Engineer: The target is a HicB-like antitoxin domain-containing protein from Candidatus Nomurabacteria, with this sequence: MSKKHSKINQIFTVVFRGEPEGGFTVYAPELPGCISYGKTLKKAQSMIREAIAGYLEVYESQGKKSISTPDSFISTIDISRKEYA

The starting nanobody is: QVQLVESGGGSVQAGGSLRLSCAASGTTSSIKGYGWFRQAPGKEREGVAALFAPRGITYYADSVKGRFTVSLDNAKNTVYLQMNSLKPEDTALYYCAATNRGYLLFGPELFYDYWGQGTQVTVSA

Here is the predicted structure of the unmutated complex.
Amino acid sequence: MSKKHSKINQIFTVVFRGEPEGGFTVYAPELPGCISYGKTLKKAQSMIREAIAGYLEVYESQGKKSISTPDSFISTIDISRKEYA
Amino acid sequence: QVQLVESGGGSVQAGGSLRLSCAASGTTSSIKGYGWFRQAPGKEREGVAALFAPRGITYYADSVKGRFTVSLDNAKNTVYLQMNSLKPEDTALYYCAATNRGYLLFGPELFYDYWGQGTQVTVSA
Repeated sequence: MSKKHSKINQIFTVVFRGEPEGGFTVYAPELPGCISYGKTLKKAQSMIREAIAGYLEVYESQGKKSISTPDSFISTIDISRKEYA
Repeated sequence: QVQLVESGGGSVQAGGSLRLSCAASGTTSSIKGYGWFRQAPGKEREGVAALFAPRGITYYADSVKGRFTVSLDNAKNTVYLQMNSLKPEDTALYYCAATNRGYLLFGPELFYDYWGQGTQVTVSA
């Protein structure tokens, strides 16, 4: 249990990208530098879970109270060609 | 099973550039990530840059963003740290580190399994 108040678990956003060579790259945008890879979706999920747990363990061992990253969400933005071309 | 040897350190005046090299040998095909760390006199060792080898994804400490670039030459099993616009506060012993794990963490020394002996960078005002 890494949170003290009304929440017991920490929830992190993870993003999976299928690779042209096969497999999935997966990262946690709320945790800078937390990245993994797996040949299958299941392996990629297992690896990012392990990476997040490792990140939190090191973070707490350094005496830090909590990750300051706010709640995250995924959205889409429509960009017209006029904005960059 | 993995050995890392840094080179390219030296003395330079502020505003100058240096390129560090880290040659990896041994079971290098198993390396999934690289990190550059530095330790200034009287300070804790800190992460500078990291590279996730499977995808070439890079991360940098805020203090070096825009000035330092990490890259990998797979054919030579060599990771580089290009350091531009150097400042006196960049003076430190620079270490190359590597991990075989299928994921990368930026910053924590305990994550990295293999370490070089370091190369000195000195930046004079």

Where do they meet?

Analyst: The nanobody's CDR2 lies against the target's strands, around Ile35 to Tyr37. Its CDR3 forms backbone hydrogen bonds there and reaches the helical surface from Glu50 to Val58. Numbering is sequential along each chain, not an antibody scheme. Every structure and binding outcome here is predicted from a model of the interface, not measured.

Engineer: What does F106Y do? The binder's Phe106, in CDR3, only grazes target Pro32 and Gly33.

Analyst: The predicted effect is neutral, so the starting sequence remains the working design. The mutant's pose is uncertain, which leaves the added hydroxyl's role unknown.

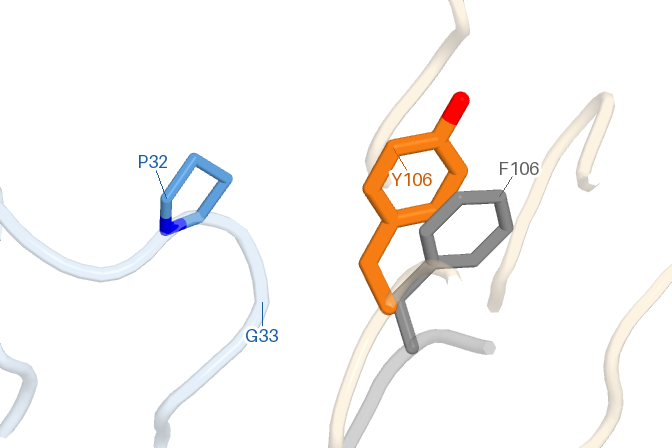
F106Y is shown near target Pro32 and Gly33, with the old side chain gray, the new one orange and target residues blue. In every panel, a dashed line is a polar contact in that particular model; the description keeps to bonds found in a majority of the models.

Engineer: And P108K? Pro108, also in CDR3, rests against target Val58.

Analyst: It ranks far higher and becomes the working design. Lys108 lies against target Tyr55 as well as Val58, and binder Phe111 now meets target Gly54 and Val58, though binder Arg55 loses its salt bridge to Glu21. Lysine's long hydrocarbon stem may suit this nonpolar patch, and removing proline may let the loop settle.

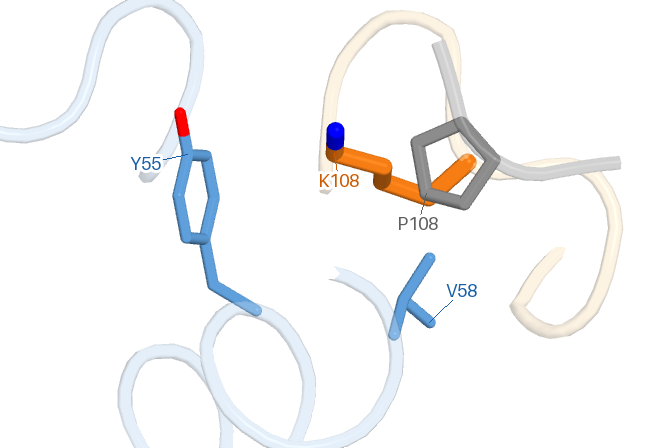
P108K is shown with target Tyr55 and Val58.

Engineer: What about R55G in CDR2? Binder Arg55 forms a salt bridge with target Glu19 and also touches target Arg17.

Analyst: The predicted effect is positive, and the replacement carries forward. Gly55 only brushes target Arg17, Glu19 and Thr25. Relieving the repulsion between arginines may outweigh the lost salt bridge, or the loop may favor glycine's flexibility.

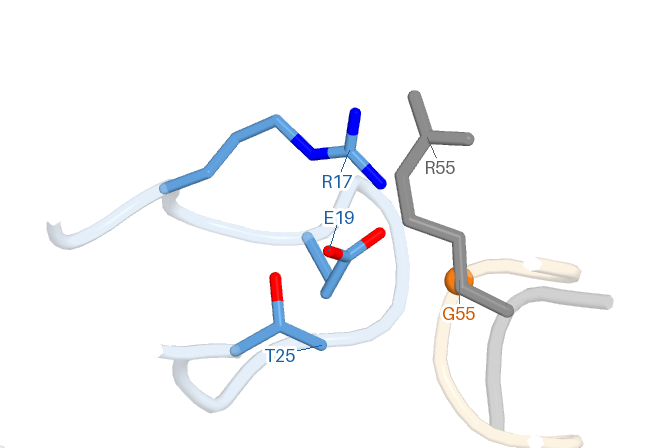
R55G is shown with target Arg17, Glu19 and Thr25.

Engineer: How does K108R fare? Binder Lys108 lies against target Tyr55 and Val58.

Analyst: This mutant ranks far lower, so lysine stays. Arg108 touches the same residues, and binder Gly55 even gains a backbone hydrogen bond to target Arg17. The contacts don't explain the drop, but positive charge alone appears insufficient here.

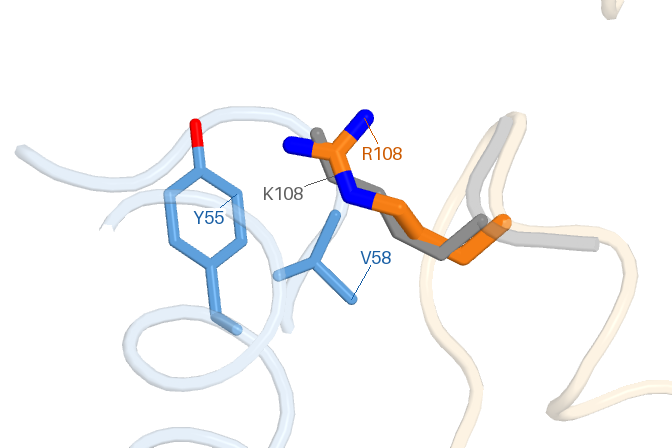
K108R is shown with target Tyr55 and Val58.

Engineer: Take L105F. In CDR3, Leu105 nestles among target Cys34, Ala51, Gly54 and Tyr55.

Analyst: The predicted effect is strongly negative. Phe105 keeps Cys34 and Tyr55 but loses Ala51 and Gly54, while binder Leu110 picks up target Val58 and binder Phe111 picks up target Tyr55. The rigid ring probably fits poorly between strand and helix, shifting the loop.

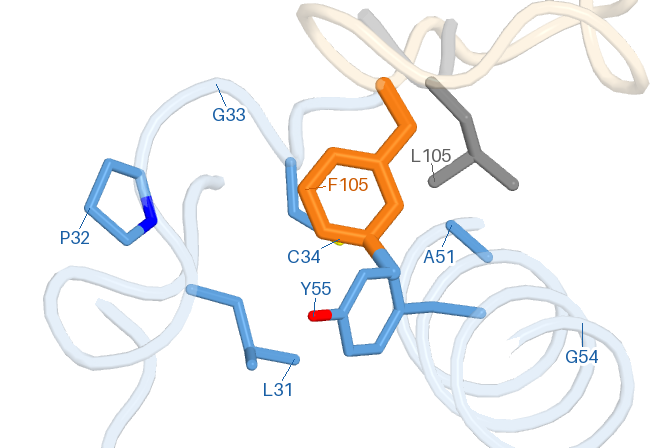
L105F is shown with target Leu31 to Cys34, Ala51, Gly54 and Tyr55.

Engineer: What happens with G55Y? Binder Gly55 has only faint contact with target Arg17, Glu19 and Thr25.

Analyst: It ranks lower, and glycine stays. The tyrosine lies against target Glu19 and Tyr37 and hydrogen-bonds to the backbone of Gly22, so added contacts are no guarantee of improvement. Since uncharged tyrosine also trails glycine, bulk or backbone freedom may matter here.

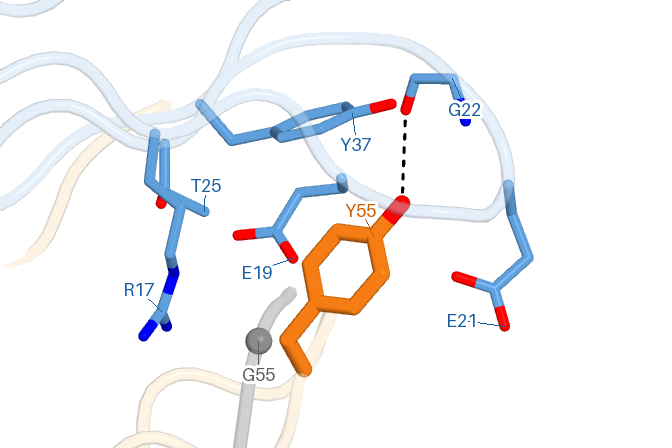
G55Y is shown with target Arg17, Glu19, Glu21, Gly22, Thr25 and Tyr37.

Engineer: And Y59D? The binder's Tyr59 covers target Gly33 and Ile35.

Analyst: The mutant ranks far lower. Asp59 hardly reaches Gly33 and loses Ile35. A short, charged side chain is likely a poor substitute for a broad ring over this nonpolar surface.

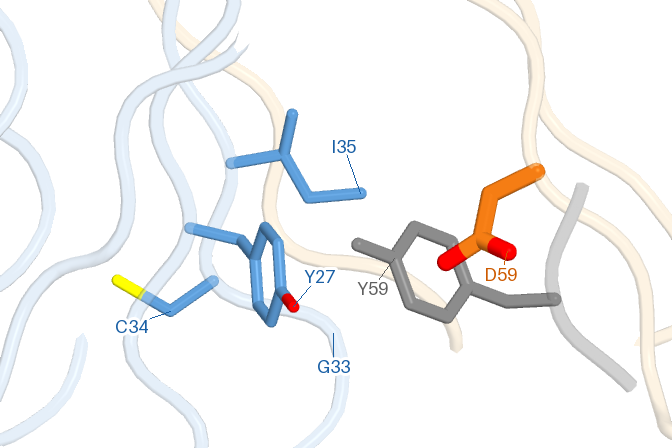
Y59D is shown with target Tyr27, Gly33, Cys34 and Ile35.

Engineer: What of L104S? Binder Leu104 touches target Ile35, and their backbones are hydrogen-bonded.

Analyst: The predicted effect is negative and large, and the mutant has no reliable pose. Serine can make the same backbone bond in principle, so leucine's hydrophobic contact may be what holds this stretch in place.

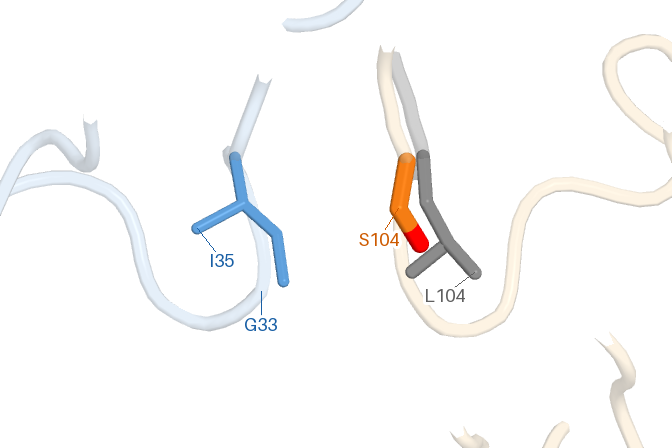
L104S is shown with target Gly33 and Ile35.

Engineer: How about Y59N, putting a neutral amide where binder Tyr59 meets target Gly33 and Ile35?

Analyst: It ranks far below the working design. Asn59 only skims those residues. Binder Phe52 also loses target Ile35, binder Leu105 loses target Ala51, and the backbone bond from binder Gly102 to target Tyr37 disappears. Charge alone therefore seems not to explain the aspartate result, since both side chains are short and polar.

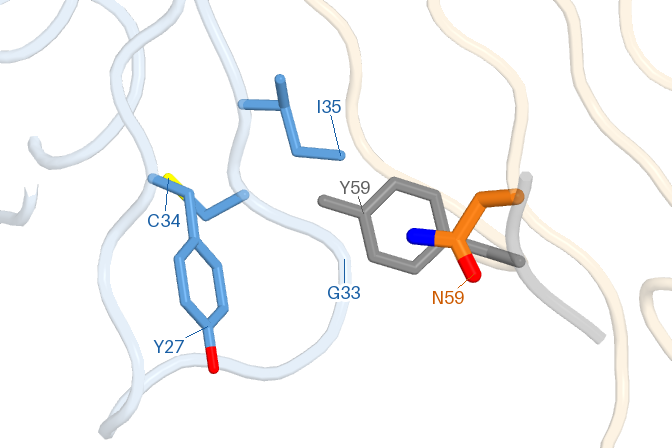
Y59N is shown with target Tyr27, Gly33, Cys34 and Ile35.

Engineer: And Y59L, with a nonpolar side chain at that same contact with target Gly33 and Ile35?

Analyst: The predicted effect is negative, though less so than with the polar replacements. Leu59 keeps Ile35 but not Gly33, and binder Phe111 loses target Gly54 and Val58. Hydrophobicity seems to do part of the job, while tyrosine's ring covers more of the surface. Tyr59 stays.

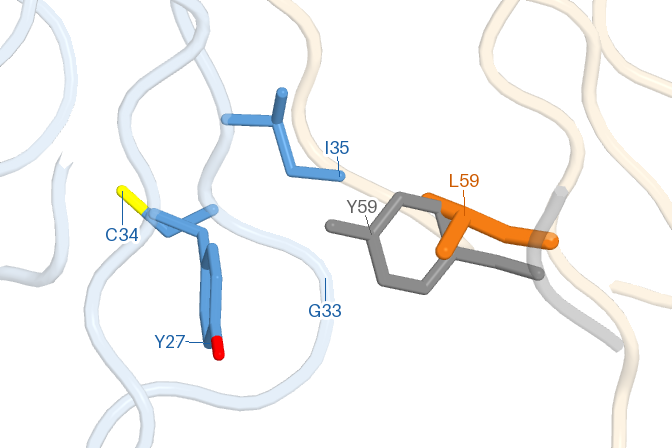
Y59L is shown with target Tyr27, Gly33, Cys34 and Ile35.

Engineer: What does L104A do? Binder Leu104 meets target Ile35 through both side chain and backbone.

Analyst: This mutant ranks far lower, with no dependable pose. Alanine is nonpolar yet fares like serine, which suggests that the position needs enough hydrophobic bulk to lie against Ile35.

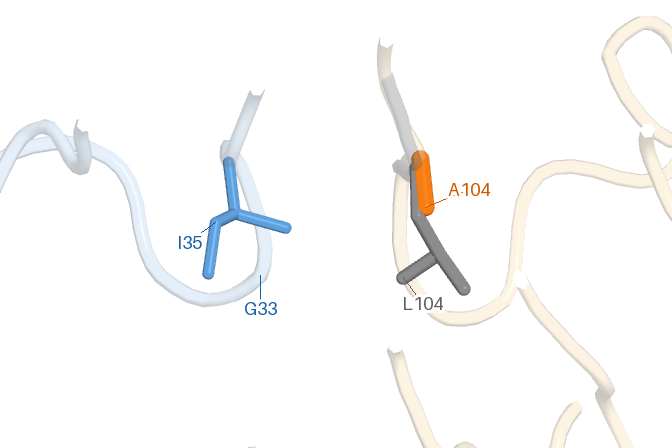
L104A is shown with target Gly33 and Ile35.

Engineer: Consider Y103N. The binder's Tyr103 lies across target Ser36, Glu50 and Ala51.

Analyst: The predicted effect is sharply negative. Asn103 hydrogen-bonds to Ser36 and Glu50 and still touches Ala51, but binder Leu105 loses target Ala51 and Gly54, and binder Phe111 loses target Val58. The ring probably helps seat CDR3 against the helix in a way the new bonds cannot.

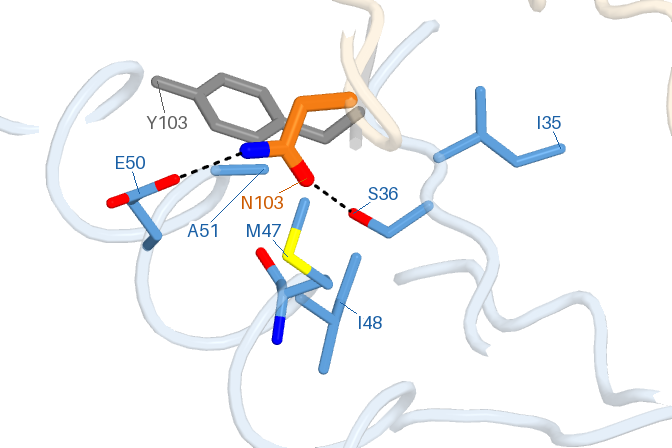
Y103N is shown with target Ile35, Ser36, Met47, Ile48, Glu50 and Ala51.

Engineer: And L105V? Binder Leu105 spans target Cys34, Ala51, Gly54 and Tyr55.

Analyst: It ranks lower. Val105 keeps Ala51 and Tyr55 but loses Cys34 and Gly54, and binder Lys108 slips off target Tyr55. Valine seems too short to bridge strand and helix. Together with phenylalanine, this points to shape mattering as well as hydrophobicity.

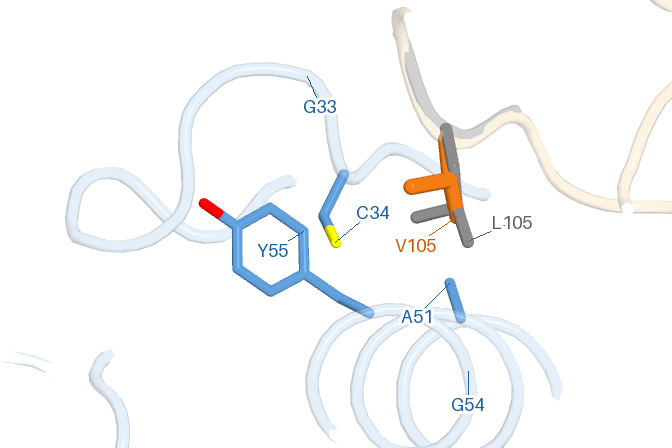
L105V is shown with target Gly33, Cys34, Ala51, Gly54 and Tyr55.

Engineer: What about I57P in CDR2? Binder Ile57 touches target Arg17, Thr25 and Ile35.

Analyst: The mutant ranks far lower. Pro57 meets target Tyr37 instead. Binder Pro54 loses Tyr37, binder Gly102 loses its backbone bond to that residue, and binder Tyr59 leaves target Gly33. Proline restricts the backbone and lacks an amide hydrogen, so it may distort CDR2 and shift the whole pose.

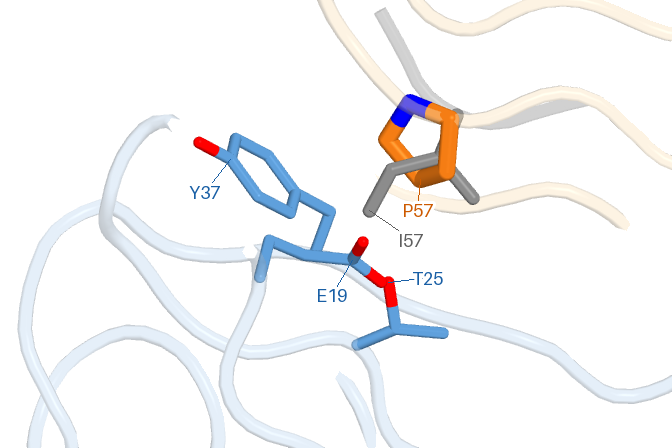
I57P is shown with target Glu19, Thr25 and Tyr37, the old binder overlaid on the new pose.

Engineer: How does A53L fare? Binder Ala53, in CDR2, has no consistent contact with the target.

Analyst: It ranks higher and becomes the working design. Leu53 has no consistent target contact either, so the contacts don't explain the gain. It might brace the loop between binder Phe52 and Pro54, but that is conjecture.

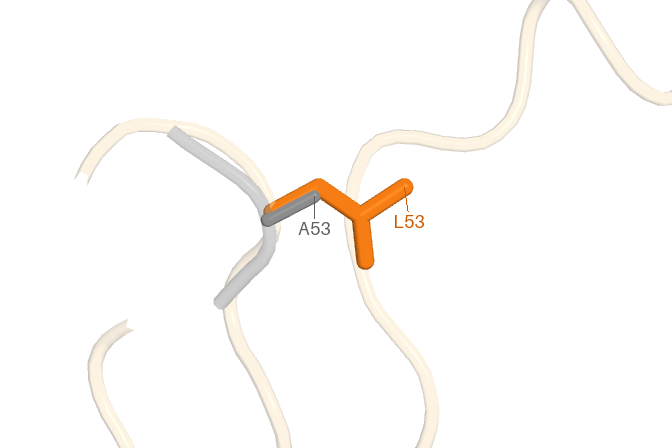
A53L is shown with no target residue close enough to draw.

Engineer: And L105A? Binder Leu105 still sits among target Cys34, Ala51, Gly54 and Tyr55.

Analyst: The predicted effect is strongly negative. Ala105 retains only Tyr55, while binder Phe111 trades target Val58 for Ala51, perhaps moving toward the vacated space. With smaller and larger side chains both ranking lower, leucine appears the closest fit of those tried.

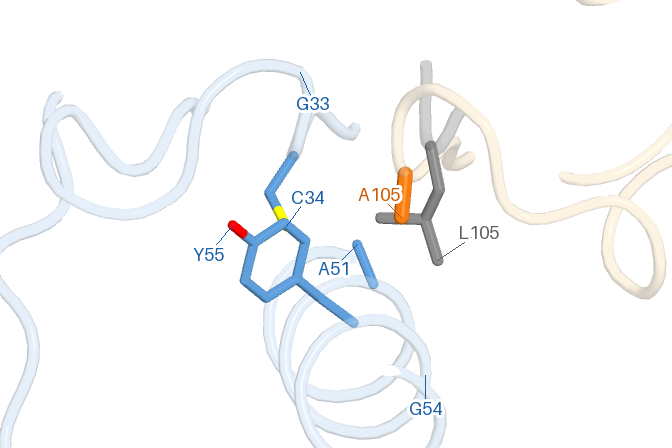
L105A is shown with target Gly33, Cys34, Ala51, Gly54 and Tyr55.

Engineer: What does F106K do? In the working design, binder Phe106 rests on target Gly33, with a hydrogen bond between their backbones.

Analyst: It ranks far lower and is not kept. The pose is too uncertain to assign contacts. Tyrosine is neutral here in the starting design, so an aromatic ring may suit the flat surface at Gly33 better than a flexible, charged chain, though neither mutant gives a trustworthy structure.

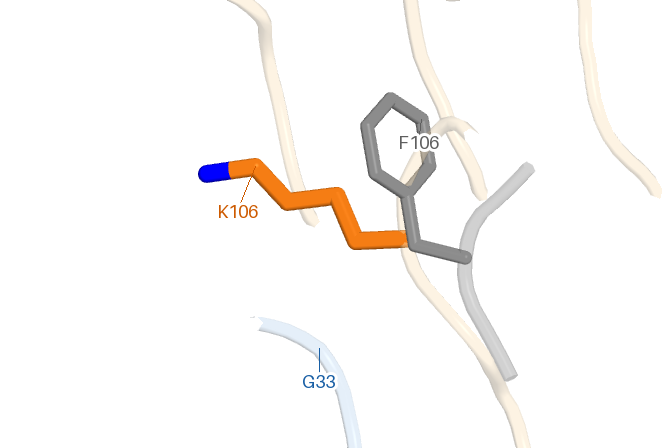
F106K is shown with target Gly33.

Engineer: Which design is best overall?

Analyst: The one carrying P108K, R55G and A53L, which ranks far higher than the start and has a confidently predicted interface. Its sequence is: QVQLVESGGGSVQAGGSLRLSCAASGTTSSIKGYGWFRQAPGKEREGVAALFLPGGITYYADSVKGRFTVSLDNAKNTVYLQMNSLKPEDTALYYCAATNRGYLLFGKELFYDYWGQGTQVTVSA

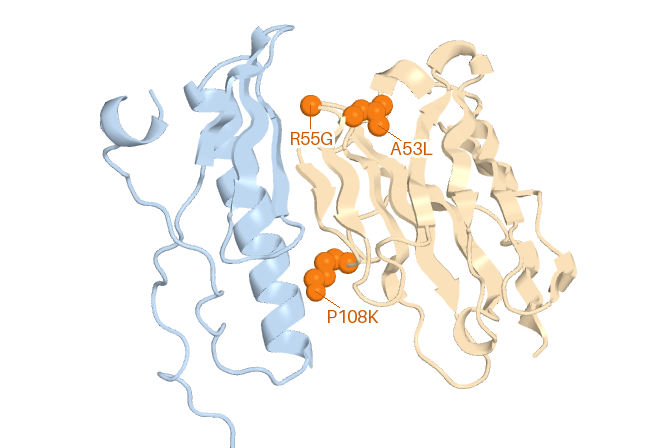
The final complex is shown with the target pale blue, the binder pale orange and the side chains that differ from the start as orange spheres.

Engineer: So what does this target want from a binder?

Analyst: The predictions favor a CDR3 that runs along the target's exposed strand, with backbone hydrogen bonds from binder Gly102, Leu104 and Phe106 to target Tyr37, Ile35 and Gly33. Along that stretch they favor large, mostly nonpolar side chains: tyrosine at 103, leucine at 104, leucine fitted between strand and helix at 105, and probably an aromatic ring at 106. Binder Lys108 and Phe111 extend the contact over the target's helical surface around Tyr55 and Val58.

On the CDR2 side, they favor binder Phe52, Ile57 and Tyr59 gathered around target Ile35, with glycine at 55 and, for unclear reasons, leucine at 53. They disfavor short or polar side chains at binder positions 59, 103 and 104, shrinking or enlarging Leu105, proline at 57, arginine or tyrosine at 55, lysine at 106, and proline or arginine at 108. Across this site, preserving the close nonpolar fit is predicted to matter more than adding a hydrogen bond.